User: Which surface does the nanobody cover on this target, the Streptococcus multidrug ABC transporter ATPase and permease?

Target: MNFNHVYFGYDENRPVLKDITCSIFKGQKIAFVGPSGSGKSTIVRLLEQFYKPLSGDILMEQSSIYDFNLKEWRSKIAWVSQNNAVLSGSIRDNLCLGLNRLVTDDELMKVLDLVPLGDEIRSMKEGLDTEVGERGRFLSGGQSQRLQIARTYLKDAEILIFDESTANLDADSEYAIISILYSALKEKTVVIIAHRLSTVKDVDCIFFLEERKITGSGTHKELLENHERYARFVQEQMIE

Starting nanobody: EVQLVESGGGLVQAGGSLRLSCVASGIILNSDGMAWYRQPPGNERDWVATIEPEGTPYADSVKGRFTVSRDNAKNTLYLQMNSLEPEDTATYYCWDHYFDIWGQGTLVTVSS

Computed backbone of the complex, before any changes:
């Protein structure tokens, strides 16, 4: 996937993105990093076709993403919620939300084993039909996060999107995300709007945004050594 | 059960106004990436407007005429449509990007 000289702004006099040019390769874990208001979330909104760029294009295998109809394009991407929200209903209801296909219990349990959550579900008296959420069984932050990733995995999207900008994660949830990124999701293309040091340490490529532009790209280690403003941003905003 | 339900559609004369509602149940409407779409007869769904923390962008065809708002107490997203034109005739949908779910739609017909 290629961003090719992408420009965007909500207001004609207040541009949000200026000349965004970058490549995202199949199976990569990549992160967009930068201060608040740098345009990180807007990049992801363009990927979802909420908006079209003012100029430039976003290409999937040499075809513009805007040549796909909305339903076809949306089937290729999925959001992974990081708010630890568990919907009122059964575990089955949480897994099947938003799917346009029937899914067998065997397939549900296979995906739960990948995140992994399957043994815990099997130990529950009602298994997949166990009620969770407000009036049901309590799930830890890690359990809730694993369940949400399993739901997103069932969508079978080509690109998964994680947005940490609004997340207030406990350590259990954070560990679950990091462990799954390099296990169940190791072959998936993952785009992360990153705010946490634990997330950026091991991604394949970071795109550092400042003043509506990408000013640096590379691994965390490379940017720490070669990009002074990235190093300062990490020290001031990501050390916890 | 988790669902989004649109309402407020109907027949209106050109130049008129309508207010559409999208009520969520089973989820709490998020400030991130709720959107309105429309599907004109015989066409694909087109983006209308998005509500998000950094702003509320609109499609060029509706800019200045349509306004998106939210009532968190009622778990409801609104689309205020003013100065309606026959070209605004469509089924209007709301969409939540986190869960990738759509409402069933509400039909708006604008007569000349």
């Amino acid at each position: 996937m290629n961003f090719n000289h992408v420009y965007f702004g909500y207001d004609e006099n207040r541009p949000v993105l200026k000349d965004i040019t970058c490549s995202i390769f199949k199976g990569q874990k990549i992160a967009f990093v930068g201060p608040s208001g740098s345009g990180k979330s807007t990049i992801v909104r363009l990927l979802e076709q909420f908006y079209k760029p003012l100029s430039g294009d976003i290409l999937m295998e040499q075809s513009s993403i805007y040549d796909f109809n909305l339903k076809e394009w949306r089937s290729k991407i999925a959001w992974v919620s990081q708010n630890n929200a568990v919907l009122s209903g059964s575990i089955r209801d949480n897994l099947c939300l938003g799917l346009n296909r029937l899914v067998t219990d065997d397939e549900l349990m296979k995906v739960l084993d990948l995140v992994p959550l399957g043994d815990e579900i099997r130990s529950m008296k009602e298994g997949l039909d166990t009620e969770v959420g407000e009036r049901g069984r309590f799930l830890s932050g890690g359990q809730s996060q694993r369940l949400q990733i399993a739901r997103t995995y069932l969508k079978d999207a080509e690109i998964l999107i994680f947005d940490e900008s609004t997340a207030n994660l406990d350590a259990d949830s954070e560990y679950a995300i990091i462990s799954i990124l390099y296990s169940a999701l190791k072959e998936k293309t993952v785009v992360i709007i990153a705010h946490r040091l634990s997330t950026v340490k091991d991604v394949d490529c970071i795109f550092f945004l400042e003043e509506r532009k990408i000013t640096g790209s590379g691994t965390h280690k490379e940017l720490l050594e070669n990009h002074e403003r990235y190093a300062r941003f990490v020290q001031e905003q990501m050390i916890e | 059960e988790v669902q989004l339900v649109e309402s407020g559609g109907g027949l209106v004369q050109a130049g008129g106004s309508l207010r559409l509602s999208c009520v969520a149940s089973g989820i709490i409407l998020n400030s991130d990436g709720m959107a309105w779409y429309r599907q004109p007869p015989g066409n694909e769904r087109d983006w209308v407007a998005t509500i998000e923390p950094e702003g509320t962008p609109y499609a060029d065809s509706v800019k200045g005429r349509f306004t998106v708002s939210r009532d968190n107490a009622k778990n409801t997203l609104y689309l205020q449509m003013n100065s309606l034109e026959p070209e605004d005739t469509a089924t209007y949908y709301c969409w939540d990007h986190y869960f990738d779910i759509w409402g069933q739609g509400t039909l708006v017909t604008v007569s000349s």

Model: The site combines loops, strands and short stretches of helix, with aromatic, aliphatic and charged side chains. All structures and binding effects here are computed, not measured. Numbering is sequential along each chain, with no antibody scheme. The starting nanobody, our first lead, has no reliably predicted placement.

User: Does binding survive G26Y/A35I/T50Q/Y98L intact?

Model: Yes, predicted binding is about level, so the lead stays. The mutant does get a modelled position: Y26 lies against target L87, I35 and Q50 against target F50, and L98 against target W79 and A85. Q50 also hydrogen-bonds to target Y51. These contacts don't explain the lack of gain.

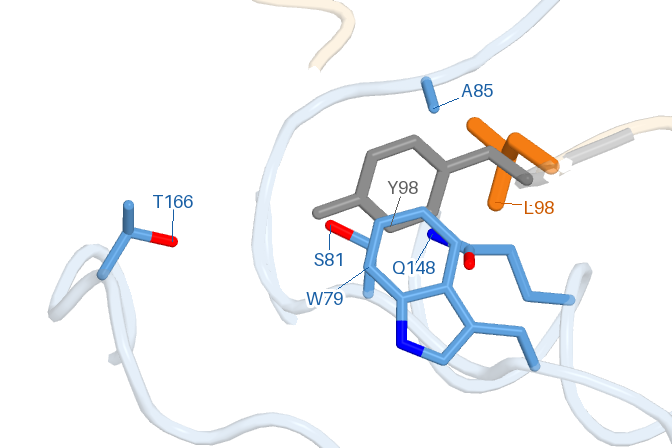
Y98L near target W79, S81 and A85, with the old side chain gray, the new orange and target residues blue. The close-ups each come from a single predicted structure, whose polar contacts are dashed; some don't hold up in repeat predictions, and the text doesn't count them.

User: Does E52T/F99E bind more tightly or more loosely than the current lead?

Model: More loosely, by prediction. CDR2 loses a charge and CDR3 trades an aromatic ring for one. Neither design docks convincingly, so contacts offer no explanation.

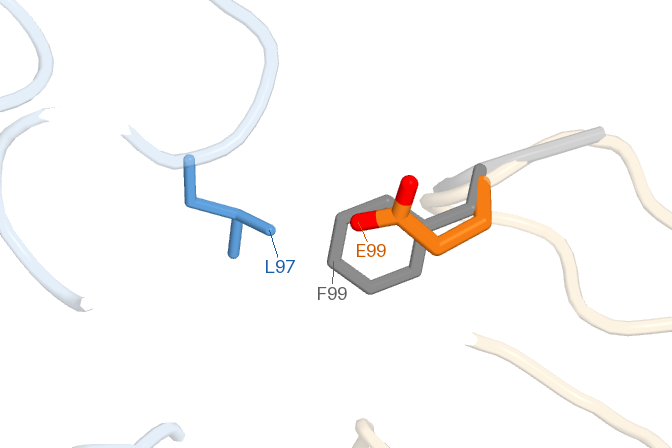
F99E near target L97, with the old binder laid onto the new pose.

User: Say we engineer I27V/F99I. Gain, loss or no real change?

Model: No real change is predicted. Both substitutions, in CDR1 and CDR3, keep hydrophobic character in a smaller side chain, and the placement remains uncertain.

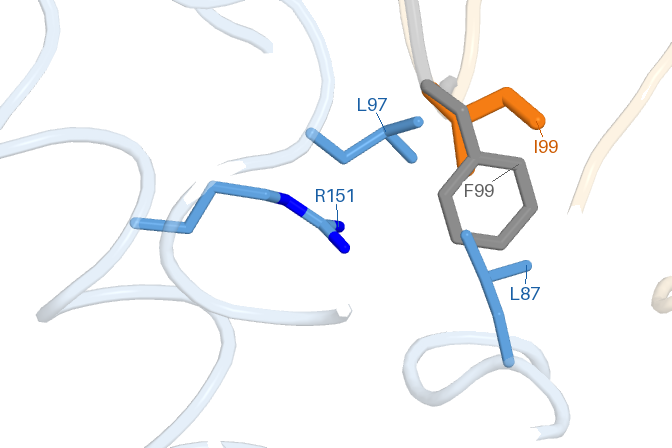
F99I near target L87, L97 and R151.

User: Does binding hold up under I27L/D32N?

Model: Yes, it is predicted to be about the same. Reshaping one CDR1 side chain and neutralizing another still yields no dependable binding position.

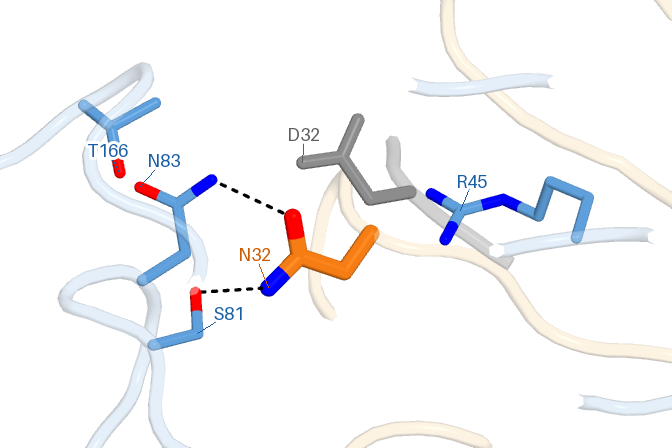
D32N near target R45, S81, N83 and T166.

User: Is G33E/E52D/Y98W/D100G tighter or looser?

Model: Looser, as modelled. The substitutions span all three CDRs, and without a trustworthy pose none can be singled out.

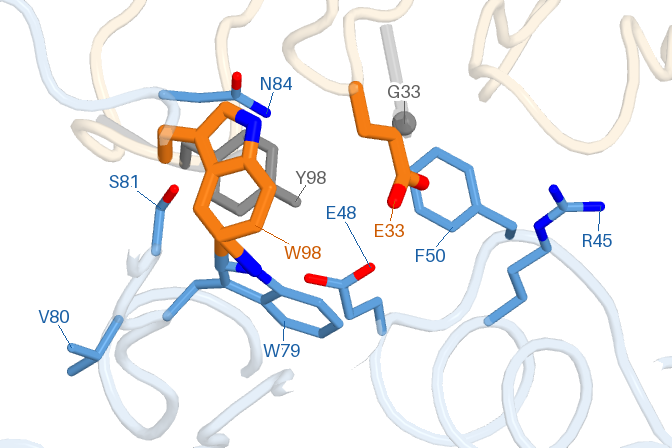
Y98W and G33E near target R45, E48, F50 and W79.

User: Suppose we make P57M/F99W. Gain or loss?

Model: A predicted gain, and it becomes the current lead. The nanobody now has a defined position. In CDR2, M57 nestles against target F8, Y10 and Y51. In CDR3, W99 rests on target A85, V86, L87, L97 and R151. Flexible methionine plausibly suits the aromatic cluster, and a broad indole can cover more of the largely aliphatic patch than phenylalanine. Their separate contributions are unknown.

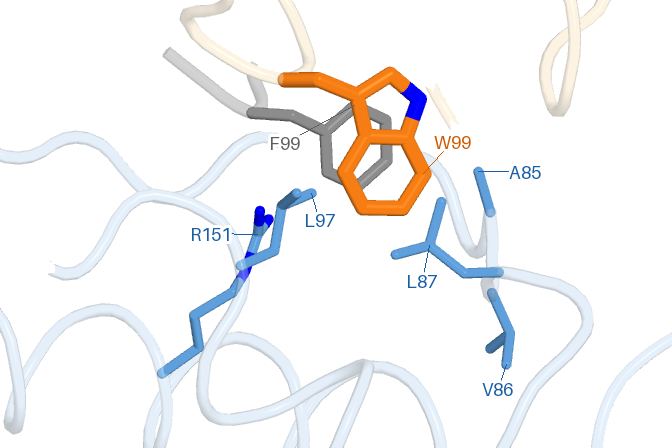
F99W near target A85, V86, L87, L97 and R151.

User: Does binding survive E54D/D100A?

Model: No, it is predicted to weaken sharply, and the pose becomes unreliable. The lead's E54 lies against target Y10, while its D100 touches target W79 and forms a salt bridge with target K155. Aspartate has less reach than glutamate, and alanine cannot pair with a charge; either could matter.

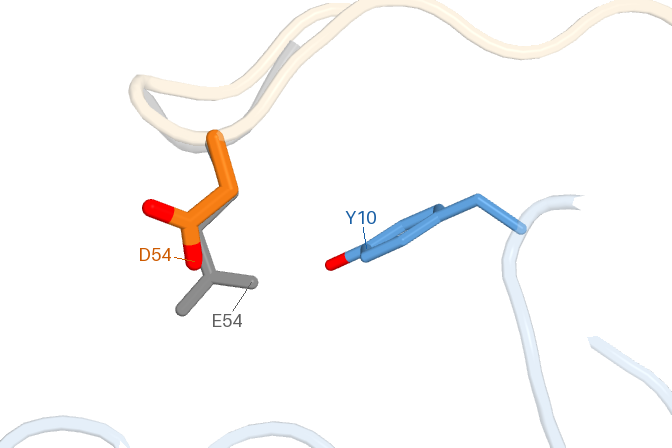
E54D near target Y10.

User: Does S31D/D32K/E52D/Y98E bind more tightly or more loosely?

Model: More tightly, by prediction, so it takes over as lead. Like E52, the shorter D52 pairs with target R45 and hydrogen-bonds to target Y51, but it adds a hydrogen bond to target Y10 and contact with target F50. E98 gives up tyrosine's backbone bonds to target N83 and A85, instead bonding to target S81 and touching target W79. Nearby, binder D100 gains a salt bridge with target R74.

In CDR1, K32 loses aspartate's salt bridge to target R45, and neither it nor D31 makes lasting contact. A better fit at binder position 52 may contribute, though E52D also appeared in an earlier mutant that fared worse.

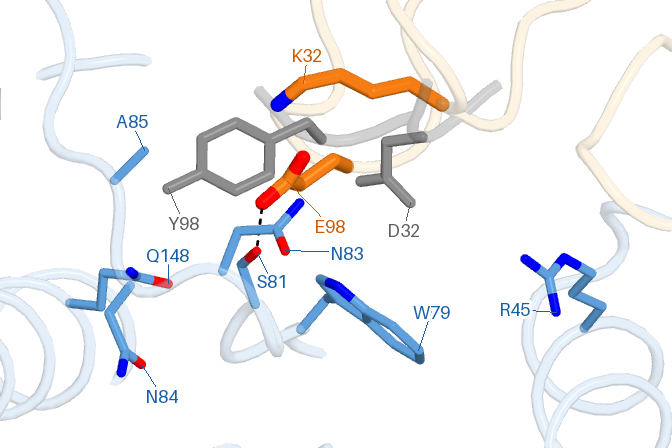
Y98E and D32K near target R45, W79, S81 and N83.

User: Say we introduce D52W/H97W. Gain, loss or no real change?

Model: A large predicted loss, with no credible docking. Binder D52's polar network cannot be reproduced by tryptophan. Binder H97, in CDR3, hydrogen-bonds to target E48 and fits against target F50 and W79. The bulky replacements probably crowd these spots.

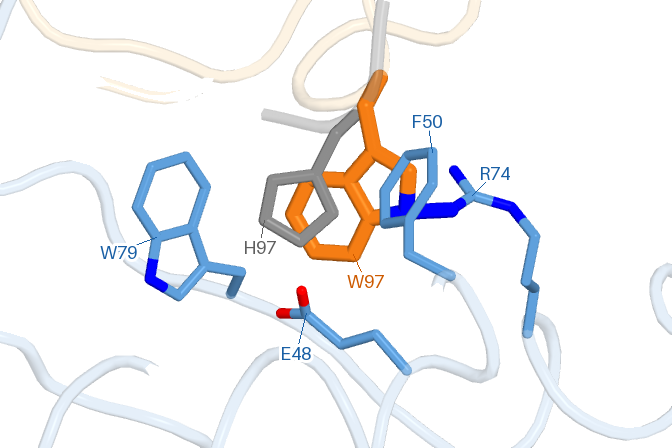
H97W near target E48, F50, R74 and W79.

User: Does binding come through G26M/A35L/T50I/D52Y intact?

Model: No, predicted binding falls steeply and the placement is lost. In the lead, G26 only grazes target L87 and S88, A35 grazes target F50, and T50 sits against target F50 and Y51. Every substitution adds bulk. An aromatic replacing binder D52 is shared with the previous mutant, making it a suspect, though it is never tested alone.

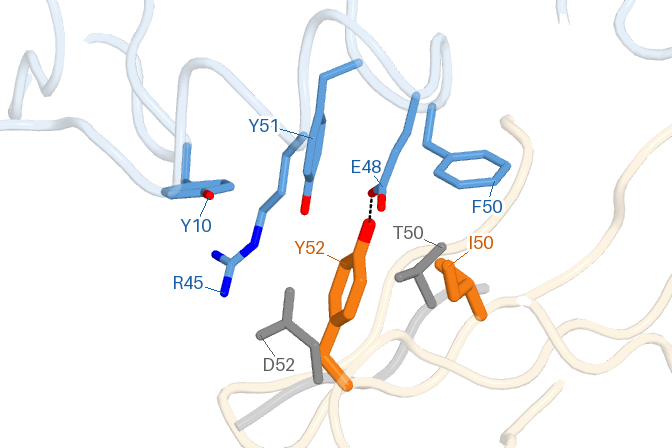
D52Y and T50I near target Y10, R45, F50 and Y51.

User: Is T56V/I101L tighter or looser than the current lead?

Model: Looser, as computed. V56 in CDR2 remains peripheral, brushing target Y10 and now R14. In CDR3, L101 loses isoleucine's contact with target L97, and the backbone bond from binder H97 to target R74 disappears. The altered branching may unsettle that loop.

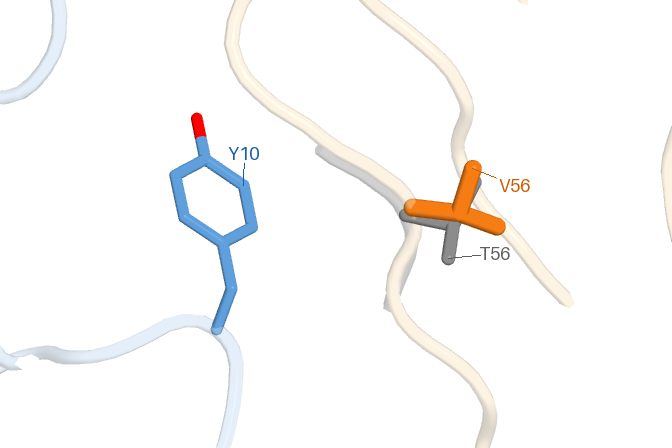
T56V near target Y10.

User: Suppose we build T50N/W95Q. Gain or loss?

Model: A predicted gain, giving a new lead. Binder N50 keeps threonine's contacts with target F50 and Y51, and its amide adds a hydrogen bond to the F50 backbone. Q95 in CDR3 merely skims target R74, where tryptophan lay against both R74 and F50. Binder H97 gains a bond to the target E48 backbone, and binder D31 a backbone bond to target R45, while binder D52 loses its salt bridge. The new hydrogen bonds may outweigh those losses.

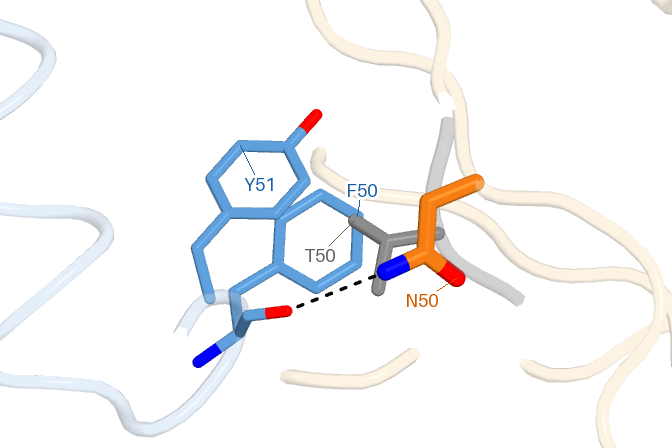
T50N near target F50 and Y51.

User: Does binding survive M57Y/E98Y intact?

Model: No, it is predicted to weaken. Binder Y57 keeps only target Y51, losing methionine's contacts with target F8 and Y10. Binder Y98 engages more than the loosely placed glutamate, hydrogen-bonding to target Q148 and the W79 backbone. The loss at the aromatic cluster may outweigh that.

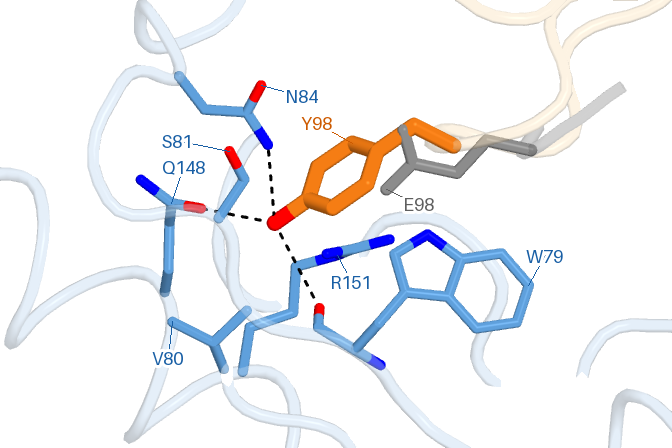
E98Y near target W79, N84 and Q148.

User: Does T56K/E98Y bind more tightly or more loosely?

Model: More tightly, by prediction, and it becomes the lead. Binder K56, like threonine, only brushes target Y10. The restored Y98 lies against target A78 and W79 and bonds to the W79 backbone. Binder K32 also reaches W79, and binder G26 shifts its backbone bond from target S88 to L87. Tyrosine looks useful here, pointing to M57Y as the previous mutant's problem, although T56K prevents a clean comparison.

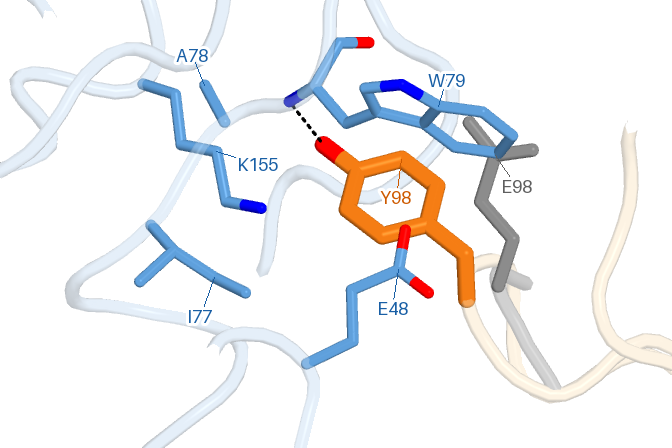
E98Y near target I77, A78 and W79.

User: Say we engineer E54L/G55Q. Gain, loss or no real change?

Model: A large predicted loss. Both new CDR2 side chains touch target Y10, but leucine cannot keep glutamate's hydrogen bond to target S41. The nanobody shifts, losing the bonds from its G26 and D31 to target L87 and R45. The missing polar anchor or reduced backbone freedom without glycine could be responsible.

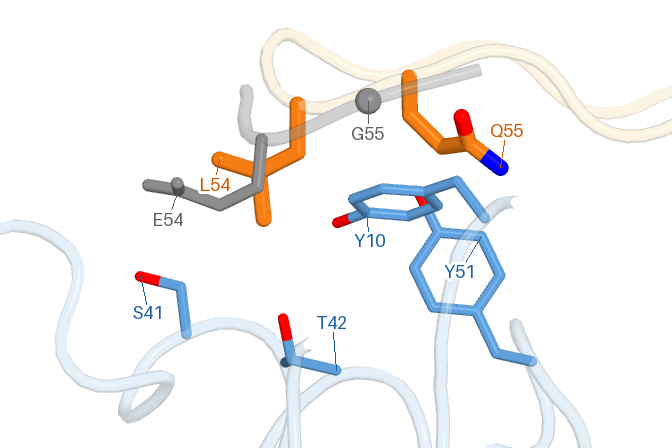
E54L and G55Q near target Y10, S41 and Y51.

User: Which design comes out best?

Model: The T56K/E98Y mutant, with a confidently modelled interface and far better predicted binding than the start. Overall it carries S31D/D32K/T50N/E52D/T56K/P57M/W95Q/F99W.

Final nanobody: EVQLVESGGGLVQAGGSLRLSCVASGIILNDKGMAWYRQPPGNERDWVANIDPEGKMYADSVKGRFTVSRDNAKNTLYLQMNSLEPEDTATYYCQDHYWDIWGQGTLVTVSS

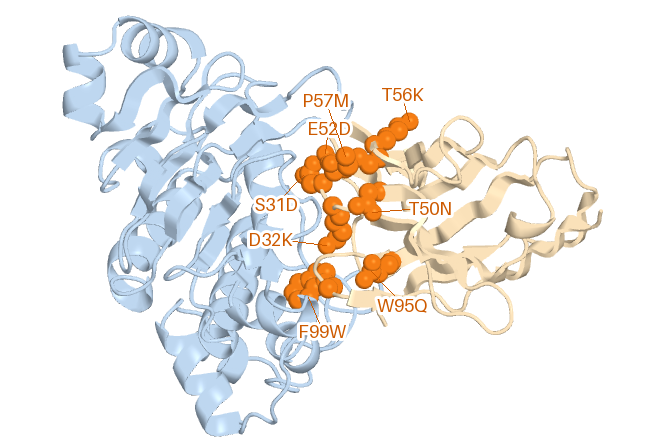
The final complex, target pale blue and binder pale orange, with side chains that differ from the start as orange spheres.

User: What does this target want from a binder?

Model: The predictions favor hydrophobic contacts supported by compact hydrogen-bonding groups. In CDR2, that means flexible M57 against target F8, Y10 and Y51, N50 bonding to the target F50 backbone, D52 bonding to target Y10 and Y51, and E54 reaching target S41. In CDR3, they favor H97 beside target E48 and F50, aromatic Y98 against target W79, broad W99 against target L97 and R151, and acidic D100 paired with target R74.

They disfavor mutants with aromatics at binder positions 52 or 57, tryptophan at 97, a shortened or nonpolar side chain at 54, or no acid at 100. Since the substitutions always come in groups, each preference remains an inference.